The starting design was an 88-residue minibinder directed against a dinitrogenase iron-molybdenum cofactor biosynthesis domain-containing protein from Thermoplasmata.

Target sequence: MKVCIPCESPGGPDAAIATPFEETGVLDYYDVHPDGMFEHTSQMRNCGEATCSDPVDAIVGRKVEVVIVTSLSPSSLMRFHNEGVKVLVTDNPSVRATLDLLASGKLQELTMDRFAELGNNKR

Starting binder sequence: SKELKKAQNFLNKMDDYAYVKYKKGVDKKDIKKELKKQMKEVLEDKKLFKAFKELLKDKWIRLMFKIFKDFVENNFGDEFKEFFEKVA

A model of the two together, with the target as the first chain:
């Protein structure tokens, strides 16, 4: 499974996940295997500035199956939905803990319909 | 199509601005001022306004816009009602 985890600089499994997604400093890419093992495959710096790569476009261009966030804007979610990228939500800001939760099947998918039901209180 | 792409980018940036600044704890008065400015730009630019209304014919853009509308009204109040009525 090809996964992107937007996180705070310098990234890696010991980093915190970006909160919110749009303020991400680093895009980390992982291959997550069915046995729960994962490999950090690449990293891209993202500054969140207008002169830097838009993080949604960058992630879509890498053809990942999943992006994992703590929170994101409705427009970012819609853009991922339109490109076929699944968005999973974590309550744990630790990248390493979140990878363990993913491997255990404990992360929930956020869809446009669910986002609308949850309202502003949750996302 | 250039007009639709510009309108889509404007909508996405307006939503991102409001959402991100609110989540970061920026003073609501500052967020409201900027949102009013952005919404005024949509209402006053005929090409942008027309493209905005065309975007909202799309089912998924309408759902995203509804989420944005609810977010704005819940967190910043009803003073934005006129904008939402005009673009609907």
């Amino acid at each position: 499974m090809k996964v992107c985890i937007p996180c705070e600089s310098p990234g890696g499994p010991d980093a915190a996940i970006a909160t919110p997604f749009e303020e991400t400093g680093v895009l980390d890419y992982y291959d997550v295997h069915p046995d729960g093992m994962f490999e950090h495959t690449s990293q891209m710096r993202n500054c969140g500035e207008a002169t830097c790569s838009d993080p949604v476009d960058a992630i879509v261009g890498r053809k990942v199956e999943v992006v994992i966030v703590t929170s994101l804007s409705p427009s970012s979610l819609m853009r991922f939905h339109n490109e076929g990228v699944k968005v999973l939500v974590t309550d744990n800001p630790s990248v390493r803990a979140t990878l363990d939760l993913l491997a255990s099947g404990k992360l929930q998918e956020l869809t446009m319909d669910r986002f609308a039901e949850l309202g502003n209180n949750k996302r | 199509s250039k007009e639709l792409k510009k309108a889509q980018n404007f909508l996405n940036k307006m939503d991102d601005y409001a959402y991100v600044k609110y989540k970061k704890g920026v003073d609501k008065k500052d967020i409201k001022k900027e949102l009013k400015k952005q919404m005024k730009e949509v209402l006053e630019d005929k090409k942008l306004f027309k493209a905005f209304k065309e975007l909202l014919k799309d089912k998924w853009i309408r759902l995203m816009f509804k989420i944005f509308k609810d977010f704005v009204e819940n967190n910043f109040g009803d003073e934005f009602k006129e904008f939402f009525e005009k673009v609907a």

The binder rested on the target through helices 1 and 4. Helix 1 made largely polar contacts along target L72 to S75 and reached an acidic target loop carrying P20, E22 and E23. Helix 4 laid hydrophobic side chains across target P74, M78, H81, M112, F115 and A116, and extended to target N120.

All structures and effects were computed, not measured, with each effect obtained by comparing predicted interfaces. Each variant was built on and compared with the parent sequence, the best design up to that point.

The first variant combined N12S and I61L. Binder N12 had rested on target S75 and hydrogen-bonded to it through its own backbone, while binder I61 lay against target M78. The pair ranked far worse, and no reliable binding pose emerged. A shorter side chain at 12 or altered branching at 61 may have loosened the fit, although the contacts did not explain so large a loss.

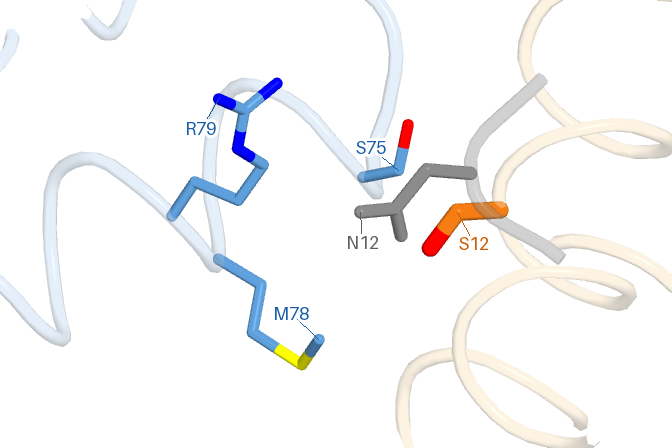
Binder N12S near target S75, M78 and R79, with the old side chain in gray, the new one in orange and target residues in blue. Throughout, dashed lines are the polar contacts of just the one model drawn; the description keeps to bonds found in a majority of the models.

D16G and V20E both altered helix 1. Binder D16 had hydrogen-bonded to target S73 and S75, and binder V20 had touched target P20, E22 and E23. The result was a large predicted loss, with the binder's placement uncertain. Glycine cannot make side-chain hydrogen bonds and tends to weaken helices, while glutamate would bring negative charge to an acidic loop, so either could have been responsible.

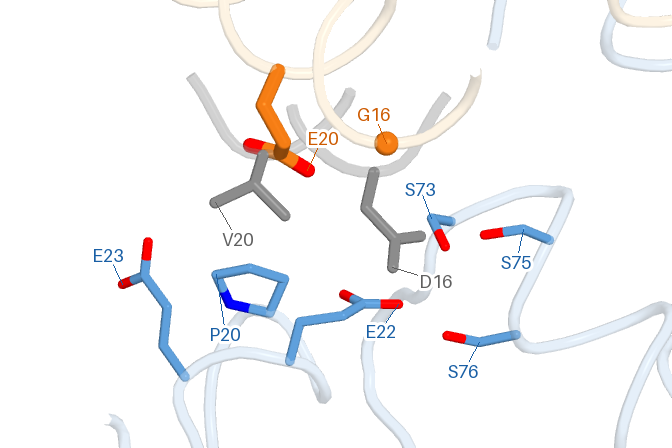
Binder D16G and V20E with target P20, E22, E23, S73 and S75.

The next variant carried D15T and Y19Q. Binder D15 had hydrogen-bonded to the backbone and side chain of target S75. Binder Y19 had covered target L72, S73, P74 and R123, bonding to the backbones of L72 and R123. These substitutions were computed to be strongly unfavorable and gave no dependable complex. Threonine may have been a poor substitute for the carboxylate, and glutamine lacks the ring's broad packing surface.

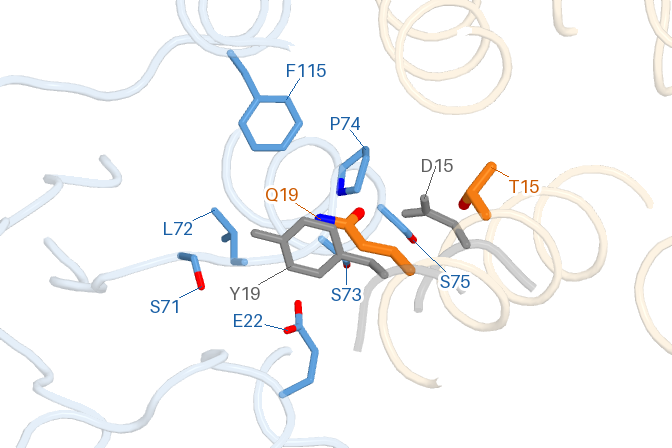
Binder D15T and Y19Q beside target L72, S73, P74 and S75.

Y19D and F71M replaced the binder tyrosine lying over target L72 to P74 and the phenylalanine touching target N120. This variant ranked far below the parent sequence and could not be placed with confidence. Removing aromatic surface from both helices probably cost packing, and an aspartate at 19 would be expensive to shield from water.

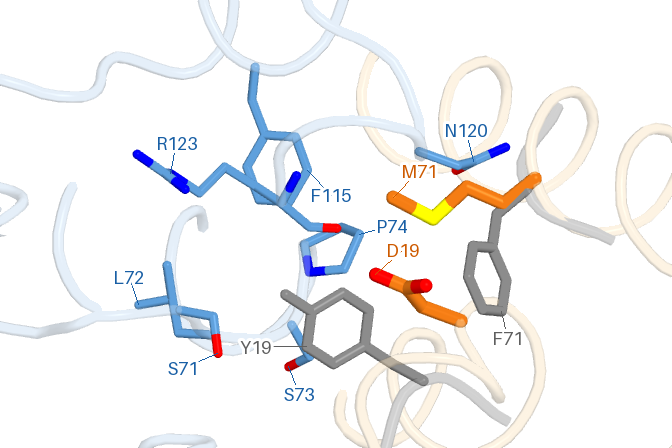
Binder Y19D and F71M, laid onto the parent pose, with target L72, S73, P74, N120 and R123.

Q8W was paired with D16H. Binder Q8 had only grazed target M78, whereas binder D16 had bonded to target S73 and S75 despite the nearby negative charge of target E22. A large loss was predicted, and the pose was unresolved. Any relief of charge repulsion may have been outweighed by disturbed serine hydrogen bonds or by the bulk of tryptophan.

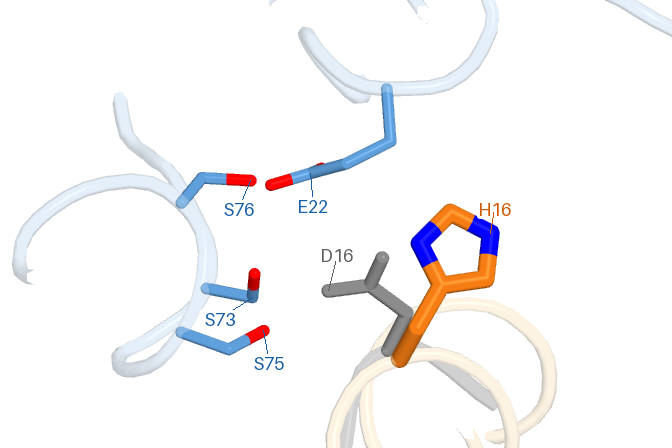
Binder D16H among target E22, S73, S75 and S76.

Another variant joined D15F to V20E, changing the binder aspartate that held target S75 and the valine that met the acidic loop. It was computed to be highly unfavorable, leaving no trustworthy contacts to inspect. Phenylalanine cannot reproduce the aspartate's hydrogen bonds, and repulsion between the new glutamate and target E22 and E23 was again plausible.

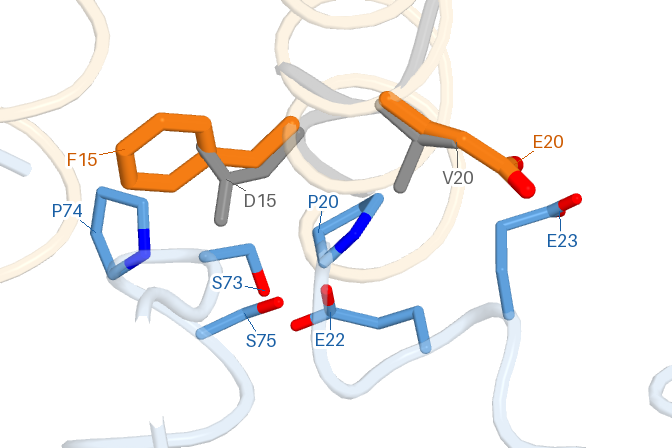
Binder D15F and V20E, overlaid on the parent pose, with target P20, E22, E23, P74 and S75.

Y19K and L63M changed the binder's ring over target L72 to P74 and its leucine against target M112. The combination ranked much worse, without a well-defined pose. Like glutamine and aspartate, lysine offers no flat aromatic face, which suggested a need for the ring at 19, although that position was never changed alone.

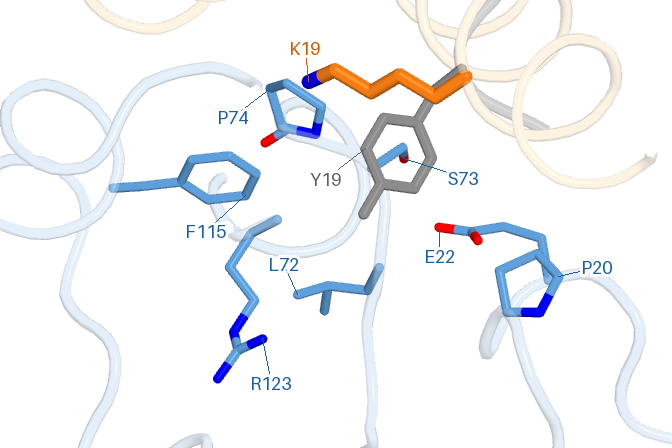
Binder Y19K, superposed on the parent pose, with target L72, S73, P74, F115 and R123.

N12L and D15H affected binder residues that had both packed against and hydrogen-bonded to target S75. The predicted loss was large, and the binding arrangement became uncertain. Leucine could in principle keep a backbone bond, so the carboxylate at 15 seemed the likelier casualty: aspartate is well suited to accepting a bond from the backbone near the start of a helix, where S75 sat.

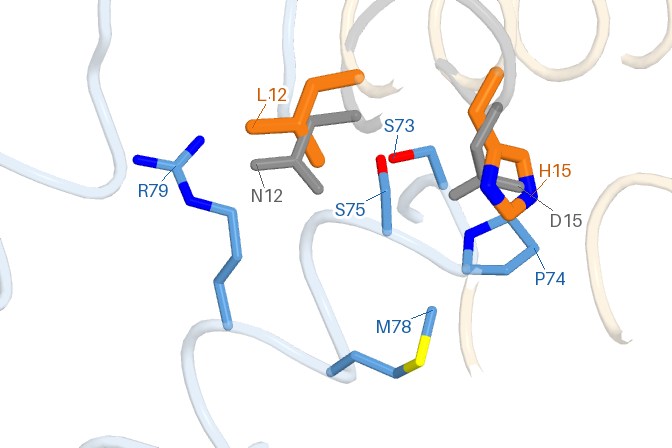
Binder N12L and D15H around target P74, S75, M78 and R79.

On helix 4, D70Y was combined with F71I. The backbone of binder D70 had hydrogen-bonded to target N120, and binder F71 had leaned on the same residue. This variant ranked far worse and yielded no credible pose. A bulky tyrosine next to a β-branched isoleucine may have disturbed how this part of the helix approached the target.

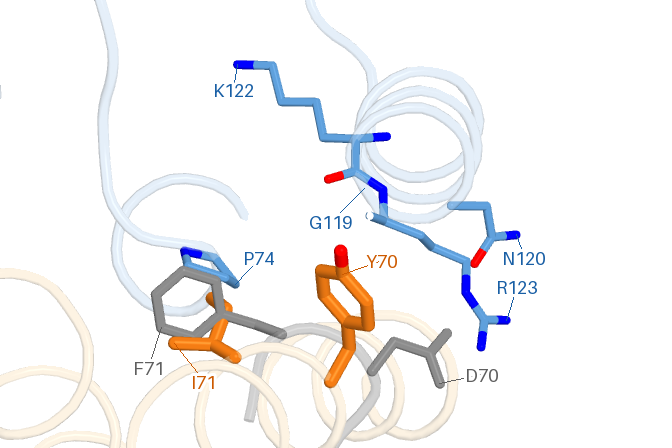
Binder D70Y and F71I near target G119, N120, K122 and R123.

D16N and V20N placed amides where the binder had bonded to target S73 and S75 and packed against target P20, E22 and E23. The pair was computed to be strongly unfavorable, and its contacts could not be assigned. Removing the charge at 16 again brought no evident benefit. Asparagine's low helix propensity, or the loss of nonpolar surface at 20, could account for the result.

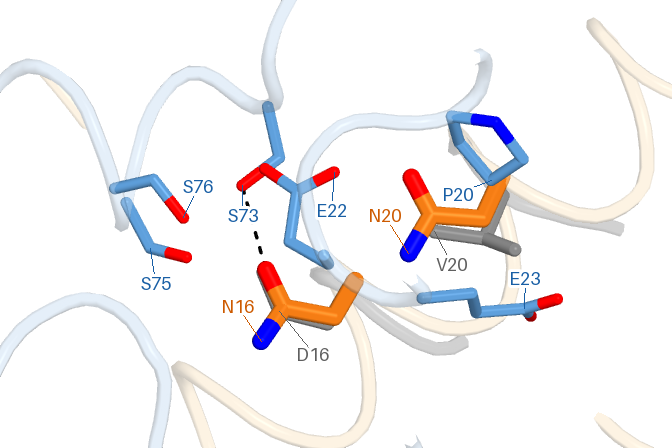
Binder D16N and V20N facing target P20, E22, E23, S73 and S75.

K24Y was tested with L63M. Binder K24 had formed a salt bridge with target E23, and binder L63 had contacted target M112. A large predicted loss followed, with no settled position for the binder. Tyrosine cannot supply the positive charge of that bridge, a likely cause, though the more flexible methionine may also have contributed.

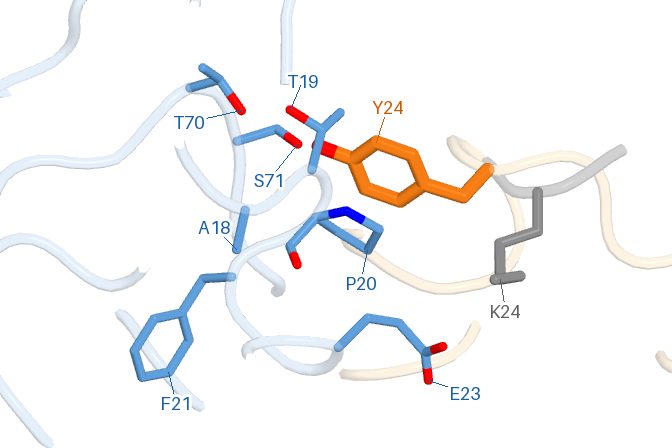
Binder K24Y, laid onto the parent pose, with target T19, P20, F21 and E23.

D70E and F71V lengthened the binder's acidic residue and shrank its aromatic one, both of which had contacted target N120. The variant ranked far behind the parent sequence, and its pose was unreliable. Because the charge at 70 was preserved, lost packing or poorer helix formation with valine at 71 offered the simpler explanation.

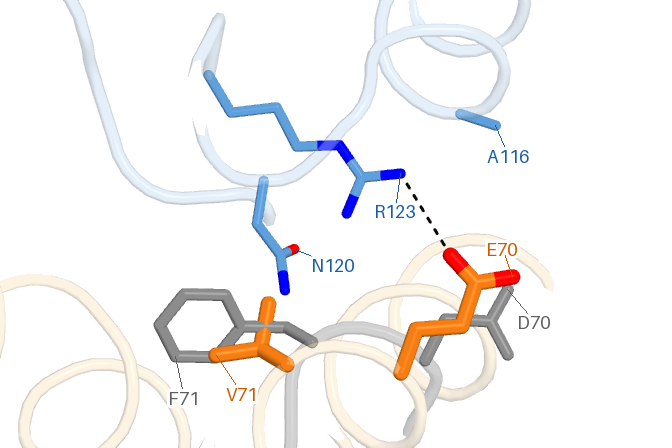
Binder D70E and F71V with target A116, N120 and R123.

L63I and I67L exchanged isomeric side chains on helix 4, where binder L63 had touched target M112 and binder I67 had met target P74, F115 and A116. This variant ranked worse. Both new residues kept those partners, but binder Y19 lost its packing and hydrogen bond with target R123, and binder F71 left target N120. The altered branching may have shifted the fit of the whole binder.

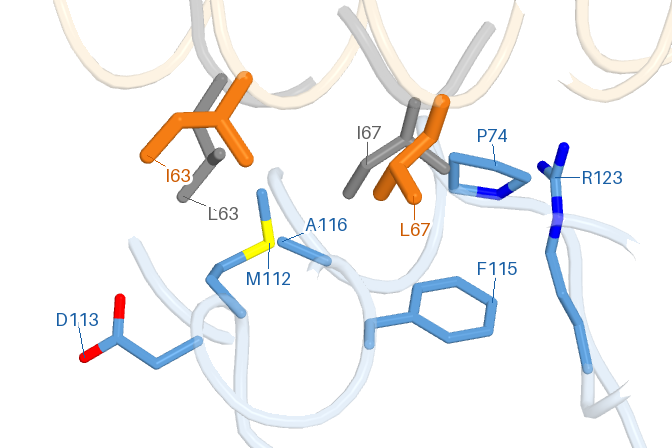
Binder L63I and I67L against target P74, M112, F115 and A116.

In L63R with F71Y, the binder's leucine on target M112 became charged and its ring on target N120 acquired a hydroxyl. The change was computed to be very unfavorable, and no convincing complex was obtained. Arginine may have suited the nonpolar methionine poorly, even with target D113 nearby, or the hydroxyl may have lacked room.

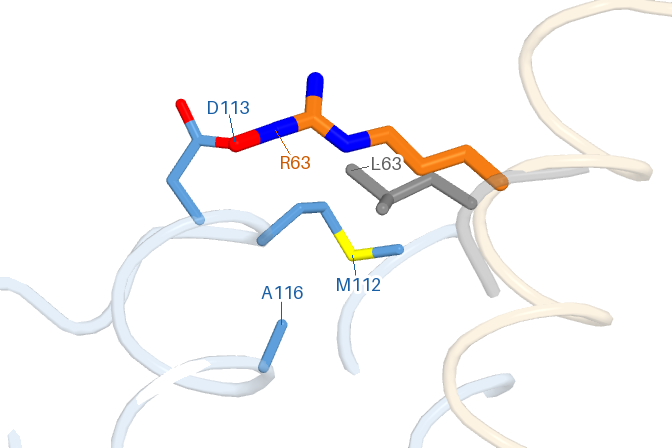
Binder L63R beside target M112, D113 and A116.

K24Y was then combined with W60Y. Binder K24 had paired with target E23, and binder W60 had covered target H81 and M112. The prediction was a large loss, with an indeterminate pose. The salt bridge was again impossible, and the smaller ring at 60 would probably cover less of the target than tryptophan did.

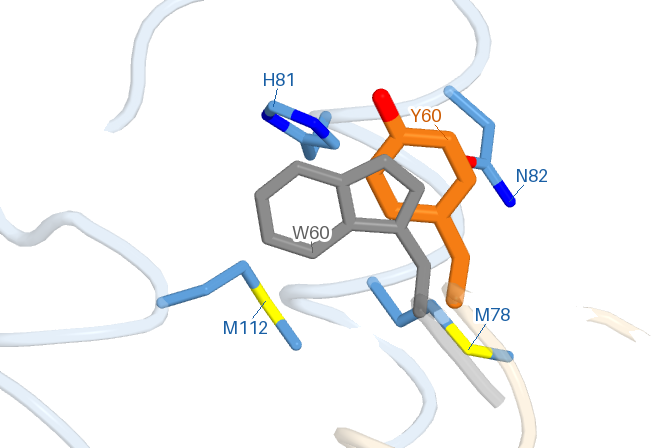
Binder W60Y with target M78, H81, N82 and M112.

K23D and N75T lay at the edge of the interface, where binder K23 had brushed target N120 and R123 and binder N75 had just reached N120. The variant ranked far worse and lacked a reliable pose. Such marginal contacts did not explain the result; weakened helices were one possibility, since neither aspartate nor threonine favors a helix interior.

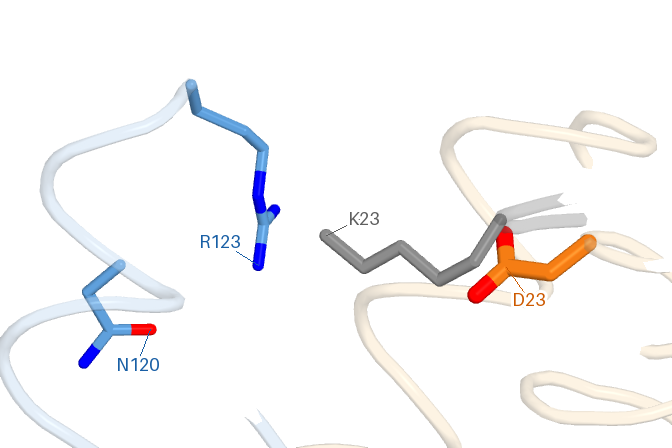
Binder K23D near target N120 and R123.

M64N came with N75D. Binder M64 had sat amid target P74, S75, M78 and M112, whereas binder N75 had made only glancing contact with target N120. This pair gave a large predicted loss, and the interface was left undefined. A short polar side chain in the middle of the hydrophobic patch was the more probable cause.

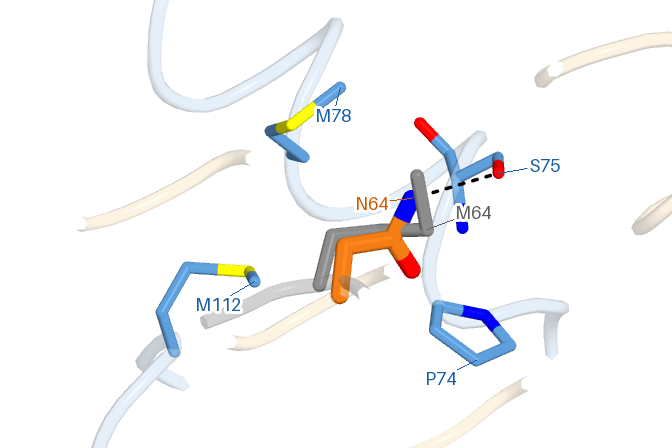
Binder M64N among target P74, S75, M78 and M112.

K24R and D70N altered the binder lysine paired with target E23 and the aspartate whose backbone bonded to target N120. The variant ranked better and became the parent sequence. Binder R24 kept the salt bridge and packed against target P20 instead of E23, while binder N70 bonded to N120 through its side chain. Binder Y19 lost its contacts with target R123, and binder F71 no longer packed on N120.

The broader arginine, the neutral amide or both probably improved the fit. The contacts given up had also disappeared with L63I and I67L, so their loss alone did not decide the ranking.

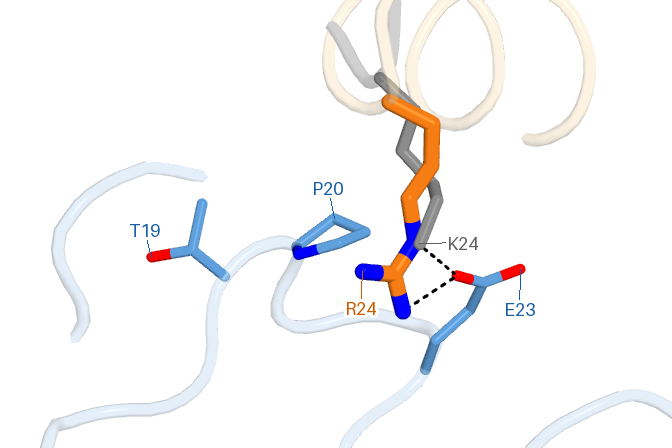
Binder K24R with target T19, P20 and E23.

N12Q and K23E were added to this parent sequence, in which binder N12 lay against target S75 and binder K23 skimmed target S71. The result was a predicted gain, and both substitutions were kept. Binder Q12 now packed against target R79, binder E23 against target T19 and P20, and binder W60 gained contact with target M78. Binder D16 lost its bond to target S75, and binder Y19 its packing and bond with target L72.

The reach of glutamine and glutamate may have allowed a better seating, though their contributions were not separated. The gain also suggested that negative charge at binder position 23 had not by itself caused the loss with K23D and N75T.

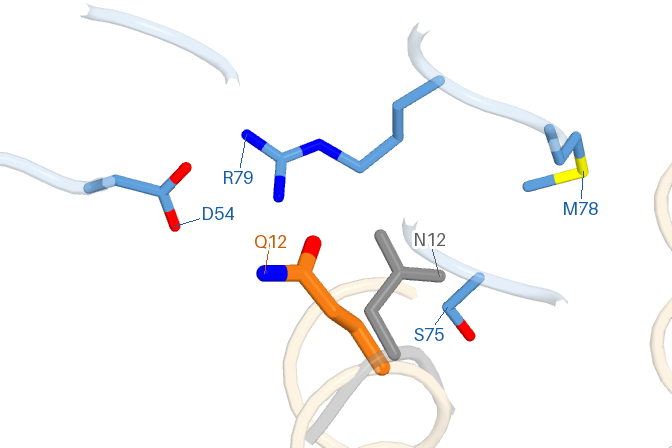
Binder N12Q with target D54, S75, M78 and R79.

The best design overall carried N12Q, K23E, K24R and D70N. It ranked far better than the starting design, and its interface was predicted with confidence.

Final binder sequence: SKELKKAQNFLQKMDDYAYVKYERGVDKKDIKKELKKQMKEVLEDKKLFKAFKELLKDKWIRLMFKIFKNFVENNFGDEFKEFFEKVA

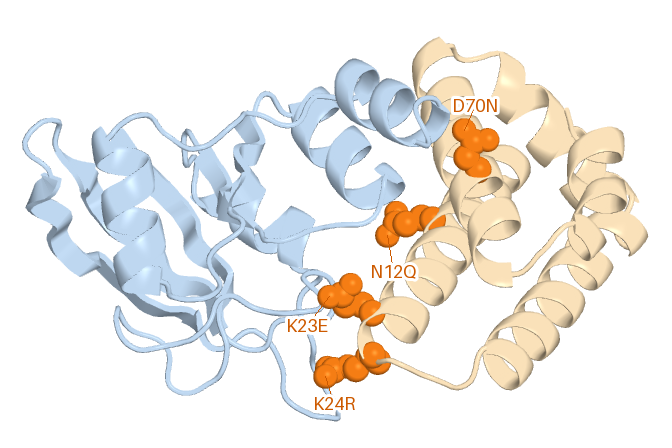
The whole final complex, with the target in pale blue, the binder in pale orange and side chains that differ from the start as orange spheres.

Because substitutions came in pairs, preferences at single positions remained inferences. On binder helix 1, the predictions favored aspartates at 15 and 16 to hydrogen-bond with target S75 and S73, an aromatic ring at 19 over target S73, P74 and F115, and a compact nonpolar residue at 20 against the acidic loop. On helix 4, they favored keeping W60, I61, L63, M64 and I67 as a hydrophobic face over the target patch around P74, M78, M112 and F115. At the binder's rim, they favored glutamine at 12 reaching target R79, glutamate at 23 against target T19 and P20, arginine at 24 pairing with target E23, and asparagine at 70 bonding to target N120.

The predictions argued against replacing the binder's serine-binding aspartates or its ring at 19, putting polar or charged residues at 20, 63 or 64, and removing the positive charge at 24. Every variant that replaced binder F71 also ranked far worse, although that residue no longer packed on the target in the final design. Even an exchange of leucine and isoleucine on the hydrophobic face was unfavorable, so the preferred pattern was an unchanged center with polar side chains adjusted at its edges.